# Substitutions in a nanobody against an AIG2-like domain

The target is the gamma-glutamylcyclotransferase AIG2-like domain-containing protein from Micromonosporaceae, and the binder is a 112-residue nanobody. Structures and binding outcomes alike are computed, not measured in a laboratory. Residues are numbered sequentially along each chain.

Target sequence: MPMLFSYGTLRDPAVQQATFGRLLTGQGDHLPGYAVTMLEITDPDVLAVSGQTHHPILVETGDEADSVPGAVFELTDDELVAADGYEVDDYYRVLVSLASGIRAWVYVAATP

Starting binder sequence: EVQLVESGGGLVQAGGSLRLSCVASGITIEYRRTAWYRQPPGNERDWVATIVGYLEVYADSVKGRFTVSRDNAKNTLYLQMNSLEPEDTATYYCWDYRSRIWGQGTLVTVSS

Here is the predicted structure of the unmutated complex.
Amino acid sequence: MPMLFSYGTLRDPAVQQATFGRLLTGQGDHLPGYAVTMLEITDPDVLAVSGQTHHPILVETGDEADSVPGAVFELTDDELVAADGYEVDDYYRVLVSLASGIRAWVYVAATP
Amino acid sequence: EVQLVESGGGLVQAGGSLRLSCVASGITIEYRRTAWYRQPPGNERDWVATIVGYLEVYADSVKGRFTVSRDNAKNTLYLQMNSLEPEDTATYYCWDYRSRIWGQGTLVTVSS
């Protein structure tokens, strides 16, 4: 059974109902060695469309003092595919170890 | 329909404090990635701060002086601005990364 760590929108019960057809039972956890940082957008075409100059990404820092709080959920394989469809095309997932020792997927930003 | 409405701007003397509000509708602010930007007179829009889940990221120029937060019951994003400097004079905007919606802005003027 795949585990998914979410620090963002997939924790929303309305999103869970729309994406999975059910509410998920979650447990609080932390992702050590990661931080949310800002990627500066330099592509003039992207800047012209939105005016957004910075985009938040989850990055591995290698510093165990860094930690991202969130929740971990148990999914079916089909639900993990559905979660992939919910996250925008700019994100992919990697397998990580949570502070609890649980191995879980987390979405990270794709390289621009 | 997603709407973001900023308020709380005004005239303040250097060294003063001000709290901005961004009331959201059509989204649940608790689960959103959102940001504050500012546009100084005659200049481009600059990133100020971003909140993702329980994490906050700040531009170097405001770190230690500004704090972003949420009140989930009021569906409102806040920017607490302390130790204001004339260089903080700008129109302040809130931004929702997923809907790609800007608010209309609130003007902050810091006099020396």

In the starting model, all three of the binder's variable loops (CDRs) meet the target. In CDR1, the backbone of Tyr31 hydrogen-bonds to target Thr9 while its side chain lies against Arg11, Asp12 and Pro13, and Arg33 hydrogen-bonds to Tyr91. CDR2 covers a largely hydrophobic patch: Val52, Leu55 and Val57 reach target residues including Val36, Met38, Pro56 and Val68, and Tyr54 rests on Pro69. In CDR3, Trp95 and Tyr97 cover Gln52, and Arg98 meets Tyr86. Framework residues Tyr37, Trp47 and Trp102 complete the contact.

Each variant below is built on the template, meaning the best design so far, and is compared with it.

## 1. p.Tyr54Met and p.Tyr97Met

Against the target, p.Tyr54Met together with p.Tyr97Met makes for a much worse binder, by prediction. In the template, Tyr54 in CDR2 contacts target Pro69, while Tyr97 in CDR3 covers Gln52 and Pro56 and its side chain hydrogen-bonds to the backbone of His54. The variant has no reliable modelled placement. Methionine is greasy but has neither ring nor hydroxyl, which may matter at either position; the pair cannot be separated. The template is unchanged.

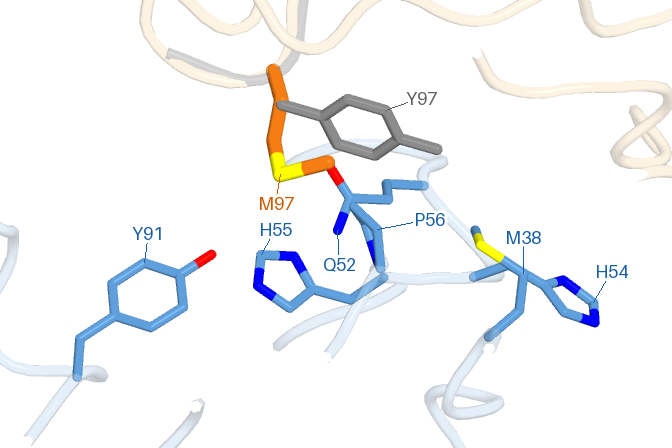
Close-up of p.Tyr97Met, laid onto the earlier design's pose, near target Gln52, His54 and Pro56; the old side chain is gray, the new one orange and the target's residues blue. Throughout, dashed lines are the polar contacts of just the one model drawn; the text follows the consensus of the predictions, so the two can differ.

## 2. p.Thr28Asp and p.Tyr97Leu

With p.Thr28Asp and p.Tyr97Leu, predicted binding weakens greatly. Thr28 in CDR1 only grazes target Asp12 in the template, whereas Tyr97 has the broader contacts described above. Again the model gives no dependable pose. Aspartate near Asp12 would set two negative charges close together, and leucine removes the tyrosine's polar group, so either change could contribute. The template stays as it was.

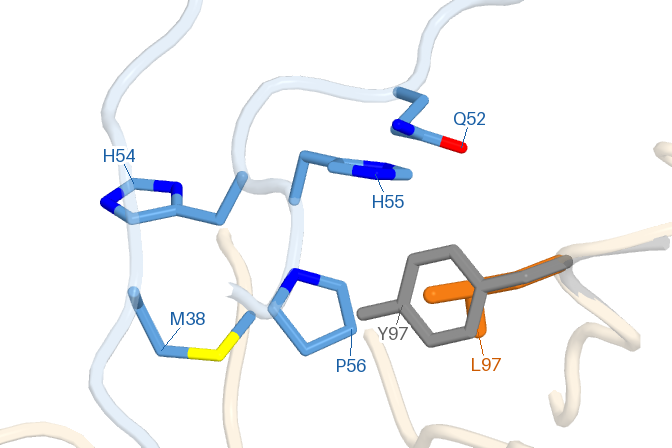
Close-up of p.Tyr97Leu, laid onto the earlier design's pose, near target Gln52, His54 and Pro56.

## 3. p.Tyr54Ile

p.Tyr54Ile, when placed in the template, is predicted to shift binding to the target unfavorably. The substitution replaces the CDR2 aromatic ring that lies on target Pro69 with a smaller, branched aliphatic chain. No trustworthy pose emerges, so the fate of that contact is unknown, and the one contact lost from view does not by itself explain the result. Tyr54 is kept.

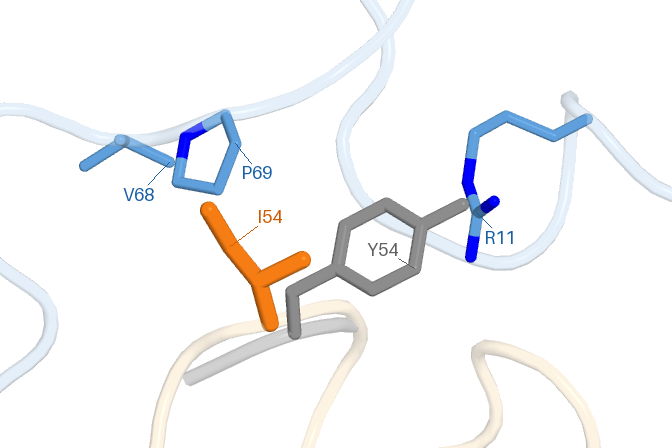
Close-up of p.Tyr54Ile, laid onto the earlier design's pose, near target Arg11, Val68 and Pro69.

## 4. p.Tyr97Asp

Against the target, p.Tyr97Asp is expected to make for a far worse binder. Here position 97 changes alone. Tyrosine touches Gln52 and Pro56 and hydrogen-bonds to the backbone of His54; the aspartate variant has no confidently modelled interface. A short, charged side chain probably cannot replace the tyrosine's broad aromatic surface. Tyr97 remains in the template.

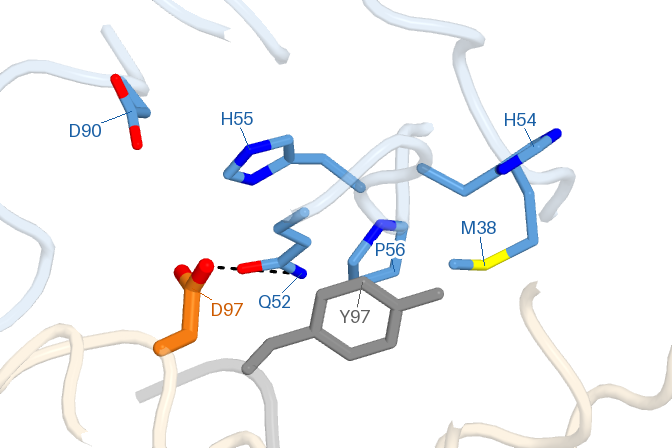
Close-up of p.Tyr97Asp near target Gln52, His54, Pro56 and Asp90.

## 5. p.Arg33Phe and p.Val57Ile

With p.Arg33Phe and p.Val57Ile, binding improves in the prediction. Arg33 in CDR1 contacts and hydrogen-bonds to target Tyr91; Phe33 instead lies against Tyr7 and Gly8. In CDR2, Ile57 keeps valine's contacts with Val36 and Met38. Elsewhere, Thr50 loses Pro56, and the hydrogen bonds from Trp95 to Gln52 and from Tyr97 to the His54 backbone disappear. Added hydrophobic surface may outweigh those losses, though the pair does not show which substitution matters. Both enter the template.

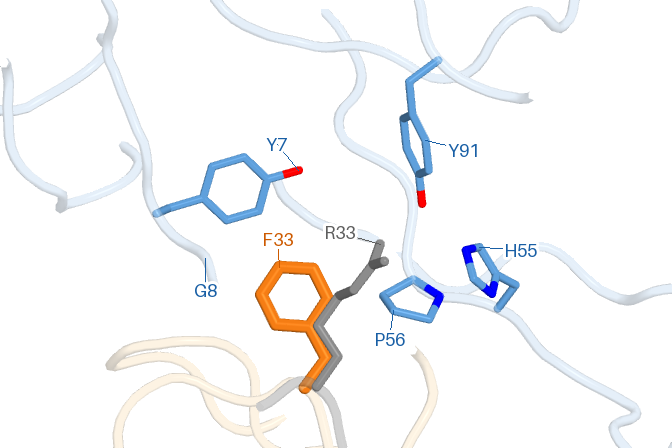
Close-up of p.Arg33Phe near target Tyr7, Gly8 and Tyr91.

## 6. p.Thr28Ser and p.Arg98Lys

p.Thr28Ser and p.Arg98Lys, when placed in the template, are predicted to shift binding unfavorably. Ser28 keeps threonine's faint touch on target Asp12. In CDR3, Arg98 hydrogen-bonds to both the side chain and the backbone of Tyr86; Lys98 retains only the backbone bond, along with its contact against the ring. Phe33 gains Pro56, while Tyr54 loses Pro69. Lysine has fewer hydrogen-bonding groups than arginine, a plausible cause, but the substitutions are not tested apart. Neither is carried forward.

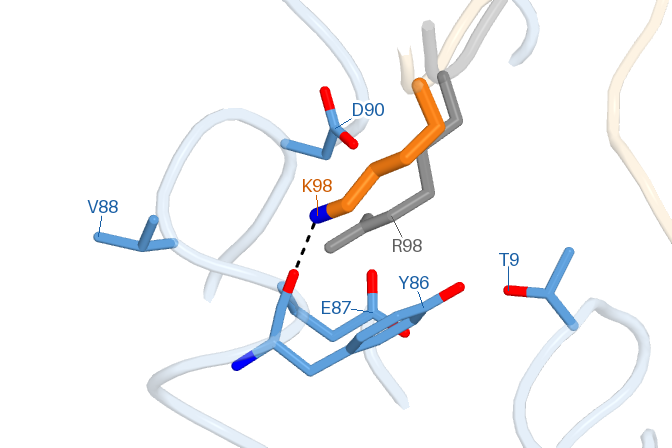
Close-up of p.Arg98Lys near target Thr9, Tyr86 and Glu87.

## 7. p.Phe33Leu

Against the target, p.Phe33Leu makes for a much worse binder, according to the model. The substitution exchanges the CDR1 ring lying on Tyr7 and Gly8 for a smaller aliphatic side chain, and no firm pose results. Both residues are hydrophobic, so the difference probably lies in the ring's size or aromatic character. Phe33 stays in the template.

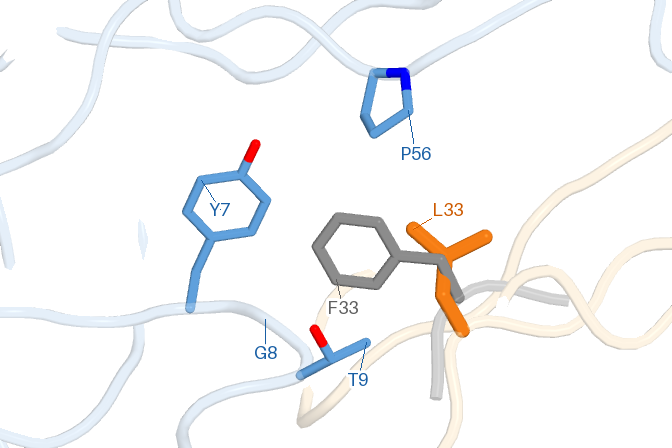
Close-up of p.Phe33Leu near target Tyr7, Gly8, Thr9 and Pro56.

## 8. p.Tyr31His

With p.Tyr31His, predicted binding weakens sharply. Tyr31 sits in CDR1, covering Arg11, Asp12 and Pro13 while its backbone bonds to that of target Thr9. The histidine variant has no well-defined placement. Histidine keeps an aromatic ring but is smaller and lacks the phenol group, so it may cover this stretch less well. The template retains Tyr31.

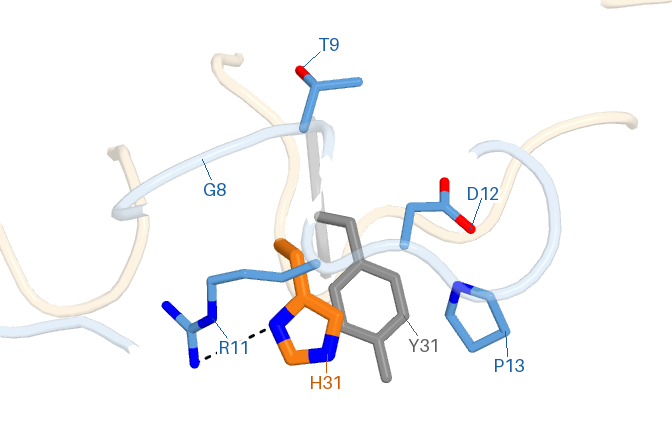
Close-up of p.Tyr31His near target Thr9, Arg11, Asp12 and Pro13.

## 9. p.Arg32Lys and p.Arg98Leu

p.Arg32Lys and p.Arg98Leu, when placed in the template, unfavorably shift the modelled binding to the target. In CDR1, Arg32 lies against Thr9; Lys32 instead forms a salt bridge with Asp12. In CDR3, Leu98 has no steady target contact, so arginine's hydrogen bonds to Tyr86 vanish. Phe33 gains Pro56 and Val52 loses Val36. Leucine cannot make those polar side-chain bonds, which may outweigh the new salt bridge, but the effects remain combined. The template is unchanged.

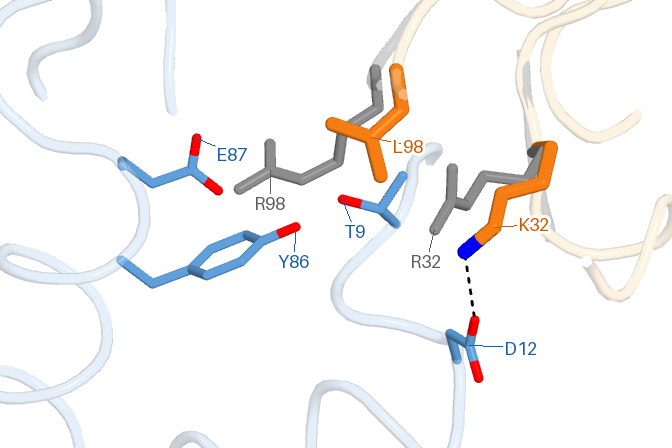
Close-up of p.Arg98Leu and p.Arg32Lys near target Thr9, Asp12, Tyr86 and Glu87.

## 10. p.Arg100His

Against the target, p.Arg100His is predicted to make for a far worse binder. Arg100, in CDR3, only brushes Ser50 in the template, and His100 only brushes Gln52. Phe33 even gains contact with Pro56. These small changes do not explain so large a loss. Arg100 is retained.

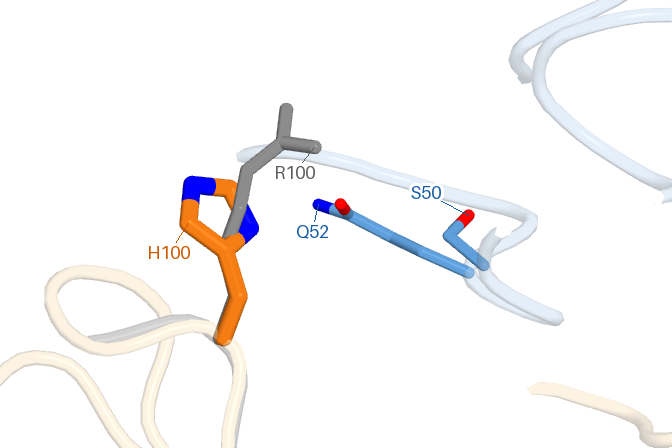
Close-up of p.Arg100His near target Ser50 and Gln52.

## 11. p.Tyr31Leu

With p.Tyr31Leu, binding weakens in the prediction. Leu31 still touches target Arg11 and Asp12, but contact with Pro13 is lost, as is the backbone-to-backbone hydrogen bond with Thr9. Leucine is smaller and not aromatic, which probably leaves this CDR1 site less fully covered. Tyr31 stays.

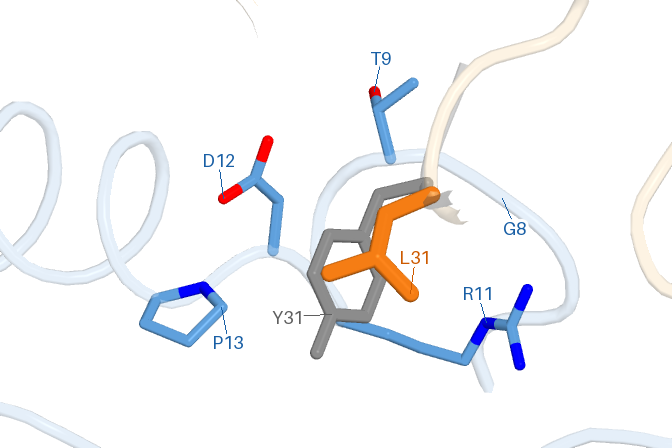
Close-up of p.Tyr31Leu near target Thr9, Arg11, Asp12 and Pro13.

## 12. p.Tyr54Asp

p.Tyr54Asp, when placed in the template, is predicted to shift binding to the target favorably. Tyr54 rests on Pro69 from CDR2; Asp54 scarcely meets it, and Val52 also loses Val36. The contacts therefore do not account for the gain. One possibility is that a polar side chain suits a position with so little target contact. Asp54 joins the template.

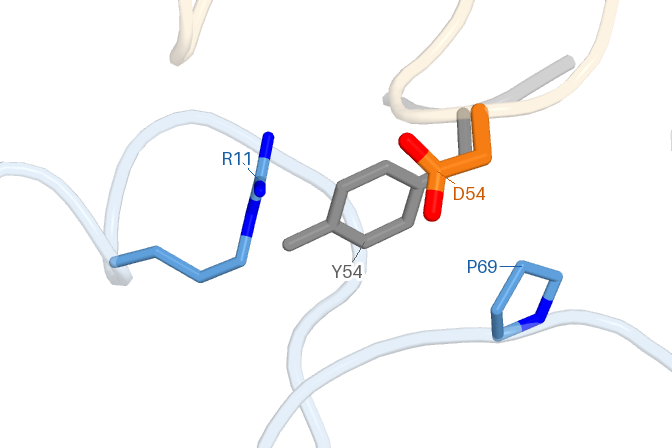
Close-up of p.Tyr54Asp near target Arg11 and Pro69.

## 13. p.Tyr97Phe

Against the target, p.Tyr97Phe makes for a worse binder, as modelled. In the current template, Tyr97 touches Gln52, His55 and Pro56, and Phe97 touches the same three. The only listed loss is between Val52 and Pro56. Since phenylalanine differs from tyrosine only by the missing hydroxyl, that polar group may be useful here, although no hydrogen bond from it appears in this template's pose. Tyr97 is kept.

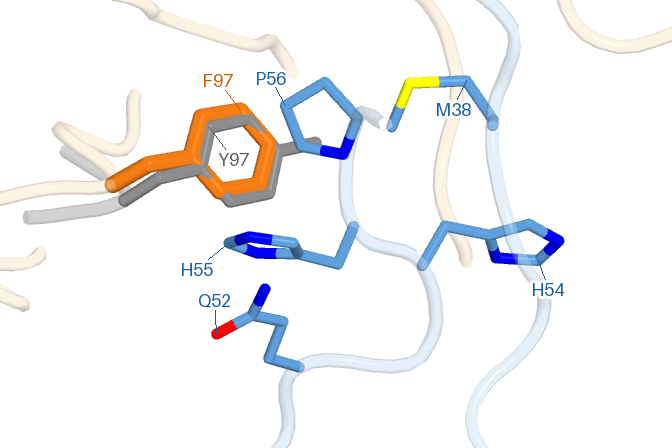
Close-up of p.Tyr97Phe near target Gln52, His54, His55 and Pro56.

## 14. p.Phe33Arg and p.Ile57Glu

With p.Phe33Arg and p.Ile57Glu, binding is expected to weaken greatly. The first substitution restores the starting arginine in place of the ring on Tyr7 and Gly8; the second puts an acid where Ile57 meets Val36 and Met38. The model finds no convincing pose. Glutamate's charge is poorly matched to those hydrophobic neighbors, but its share of the loss cannot be isolated. The template stands.

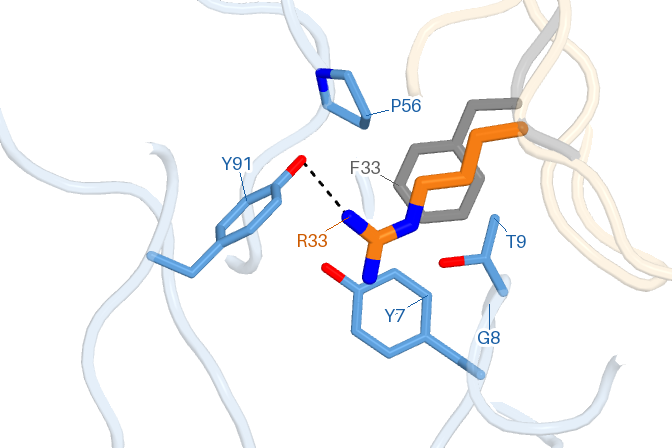
Close-up of p.Phe33Arg near target Tyr7, Gly8, Pro56 and Tyr91.

## 15. p.Arg32Ser

p.Arg32Ser, when placed in the template, favorably shifts predicted binding to the target. Both Arg32 and Ser32 make only marginal contact with Thr9 from CDR1. The differences lie nearby: Thr28 gains a hydrogen bond to Asp12, and Arg98 gains one to Thr9. The smaller serine may leave its neighbors freer to make these bonds. Ser32 enters the template.

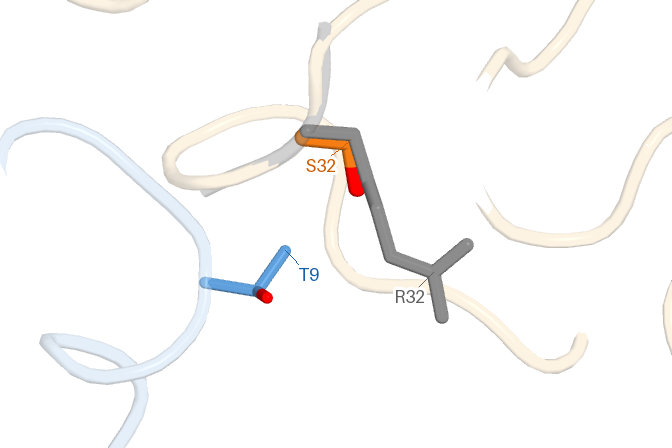
Close-up of p.Arg32Ser near target Thr9.

## 16. p.Tyr31Glu

Against the target, p.Tyr31Glu makes for a far worse binder, by prediction. Glu31 still meets Asp12 and Pro13 but loses Arg11. Thr28 loses its hydrogen bond to Asp12, and Phe33 moves from Tyr7 and Gly8 to Thr9 and Pro56, while Val52 gains Gly8. Negative charge beside Asp12 is probably unfavorable. Tyr31 remains.

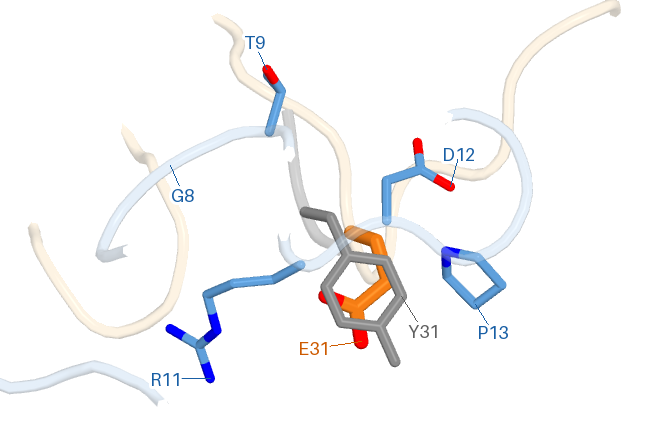
Close-up of p.Tyr31Glu near target Thr9, Arg11, Asp12 and Pro13.

## The best design and what the target wants

The overall best is the template after p.Arg32Ser. It carries p.Arg33Phe, p.Val57Ile, p.Tyr54Asp and p.Arg32Ser, and is predicted to bind far better than the starting design.

Final binder sequence: EVQLVESGGGLVQAGGSLRLSCVASGITIEYSFTAWYRQPPGNERDWVATIVGDLEIYADSVKGRFTVSRDNAKNTLYLQMNSLEPEDTATYYCWDYRSRIWGQGTLVTVSS

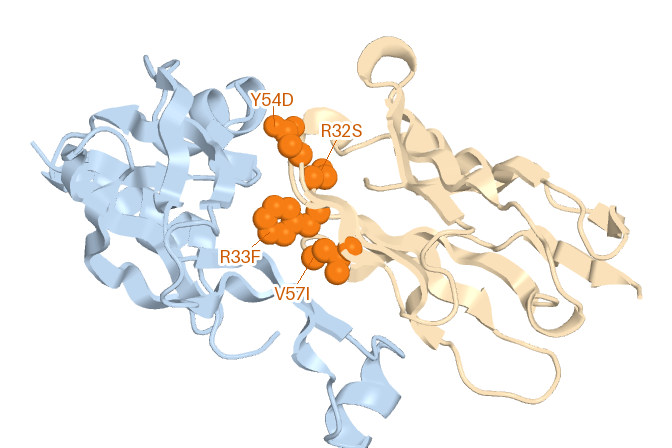
The whole final complex, with the target pale blue, the binder pale orange and the side chains that differ from the start shown as orange spheres.

The predictions favor large aromatic side chains at two binder positions above all. Tyrosine at 31 covers Arg11, Asp12 and Pro13, and histidine, leucine and glutamate all fare worse there. Tyrosine at 97 covers Gln52, His55 and Pro56; aspartate and even phenylalanine fare worse alone, as do methionine and leucine in pairs.

At position 33, phenylalanine against Tyr7 and Gly8 is favored over leucine. Its advantage over arginine is less certain, because both comparisons also change position 57. There, a hydrophobic residue suits Val36 and Met38, and glutamate looks unwise, with the same caveat. Arginine at 98 bonds to Thr9 and Tyr86 and pairs with the opposite charge of Glu87; lysine and leucine appear only in losing pairs, so its value is likely but not isolated.

Positions with little contact still matter. Serine at 32 and aspartate at 54 are favored, whereas isoleucine at 54 is not, although it was tried in an earlier template. Arginine at 100 is best left alone, for reasons the contacts do not reveal. Overall, the predictions advise against trimming the aromatic residues at 31, 33 and 97, or placing an acid at 31 or 97.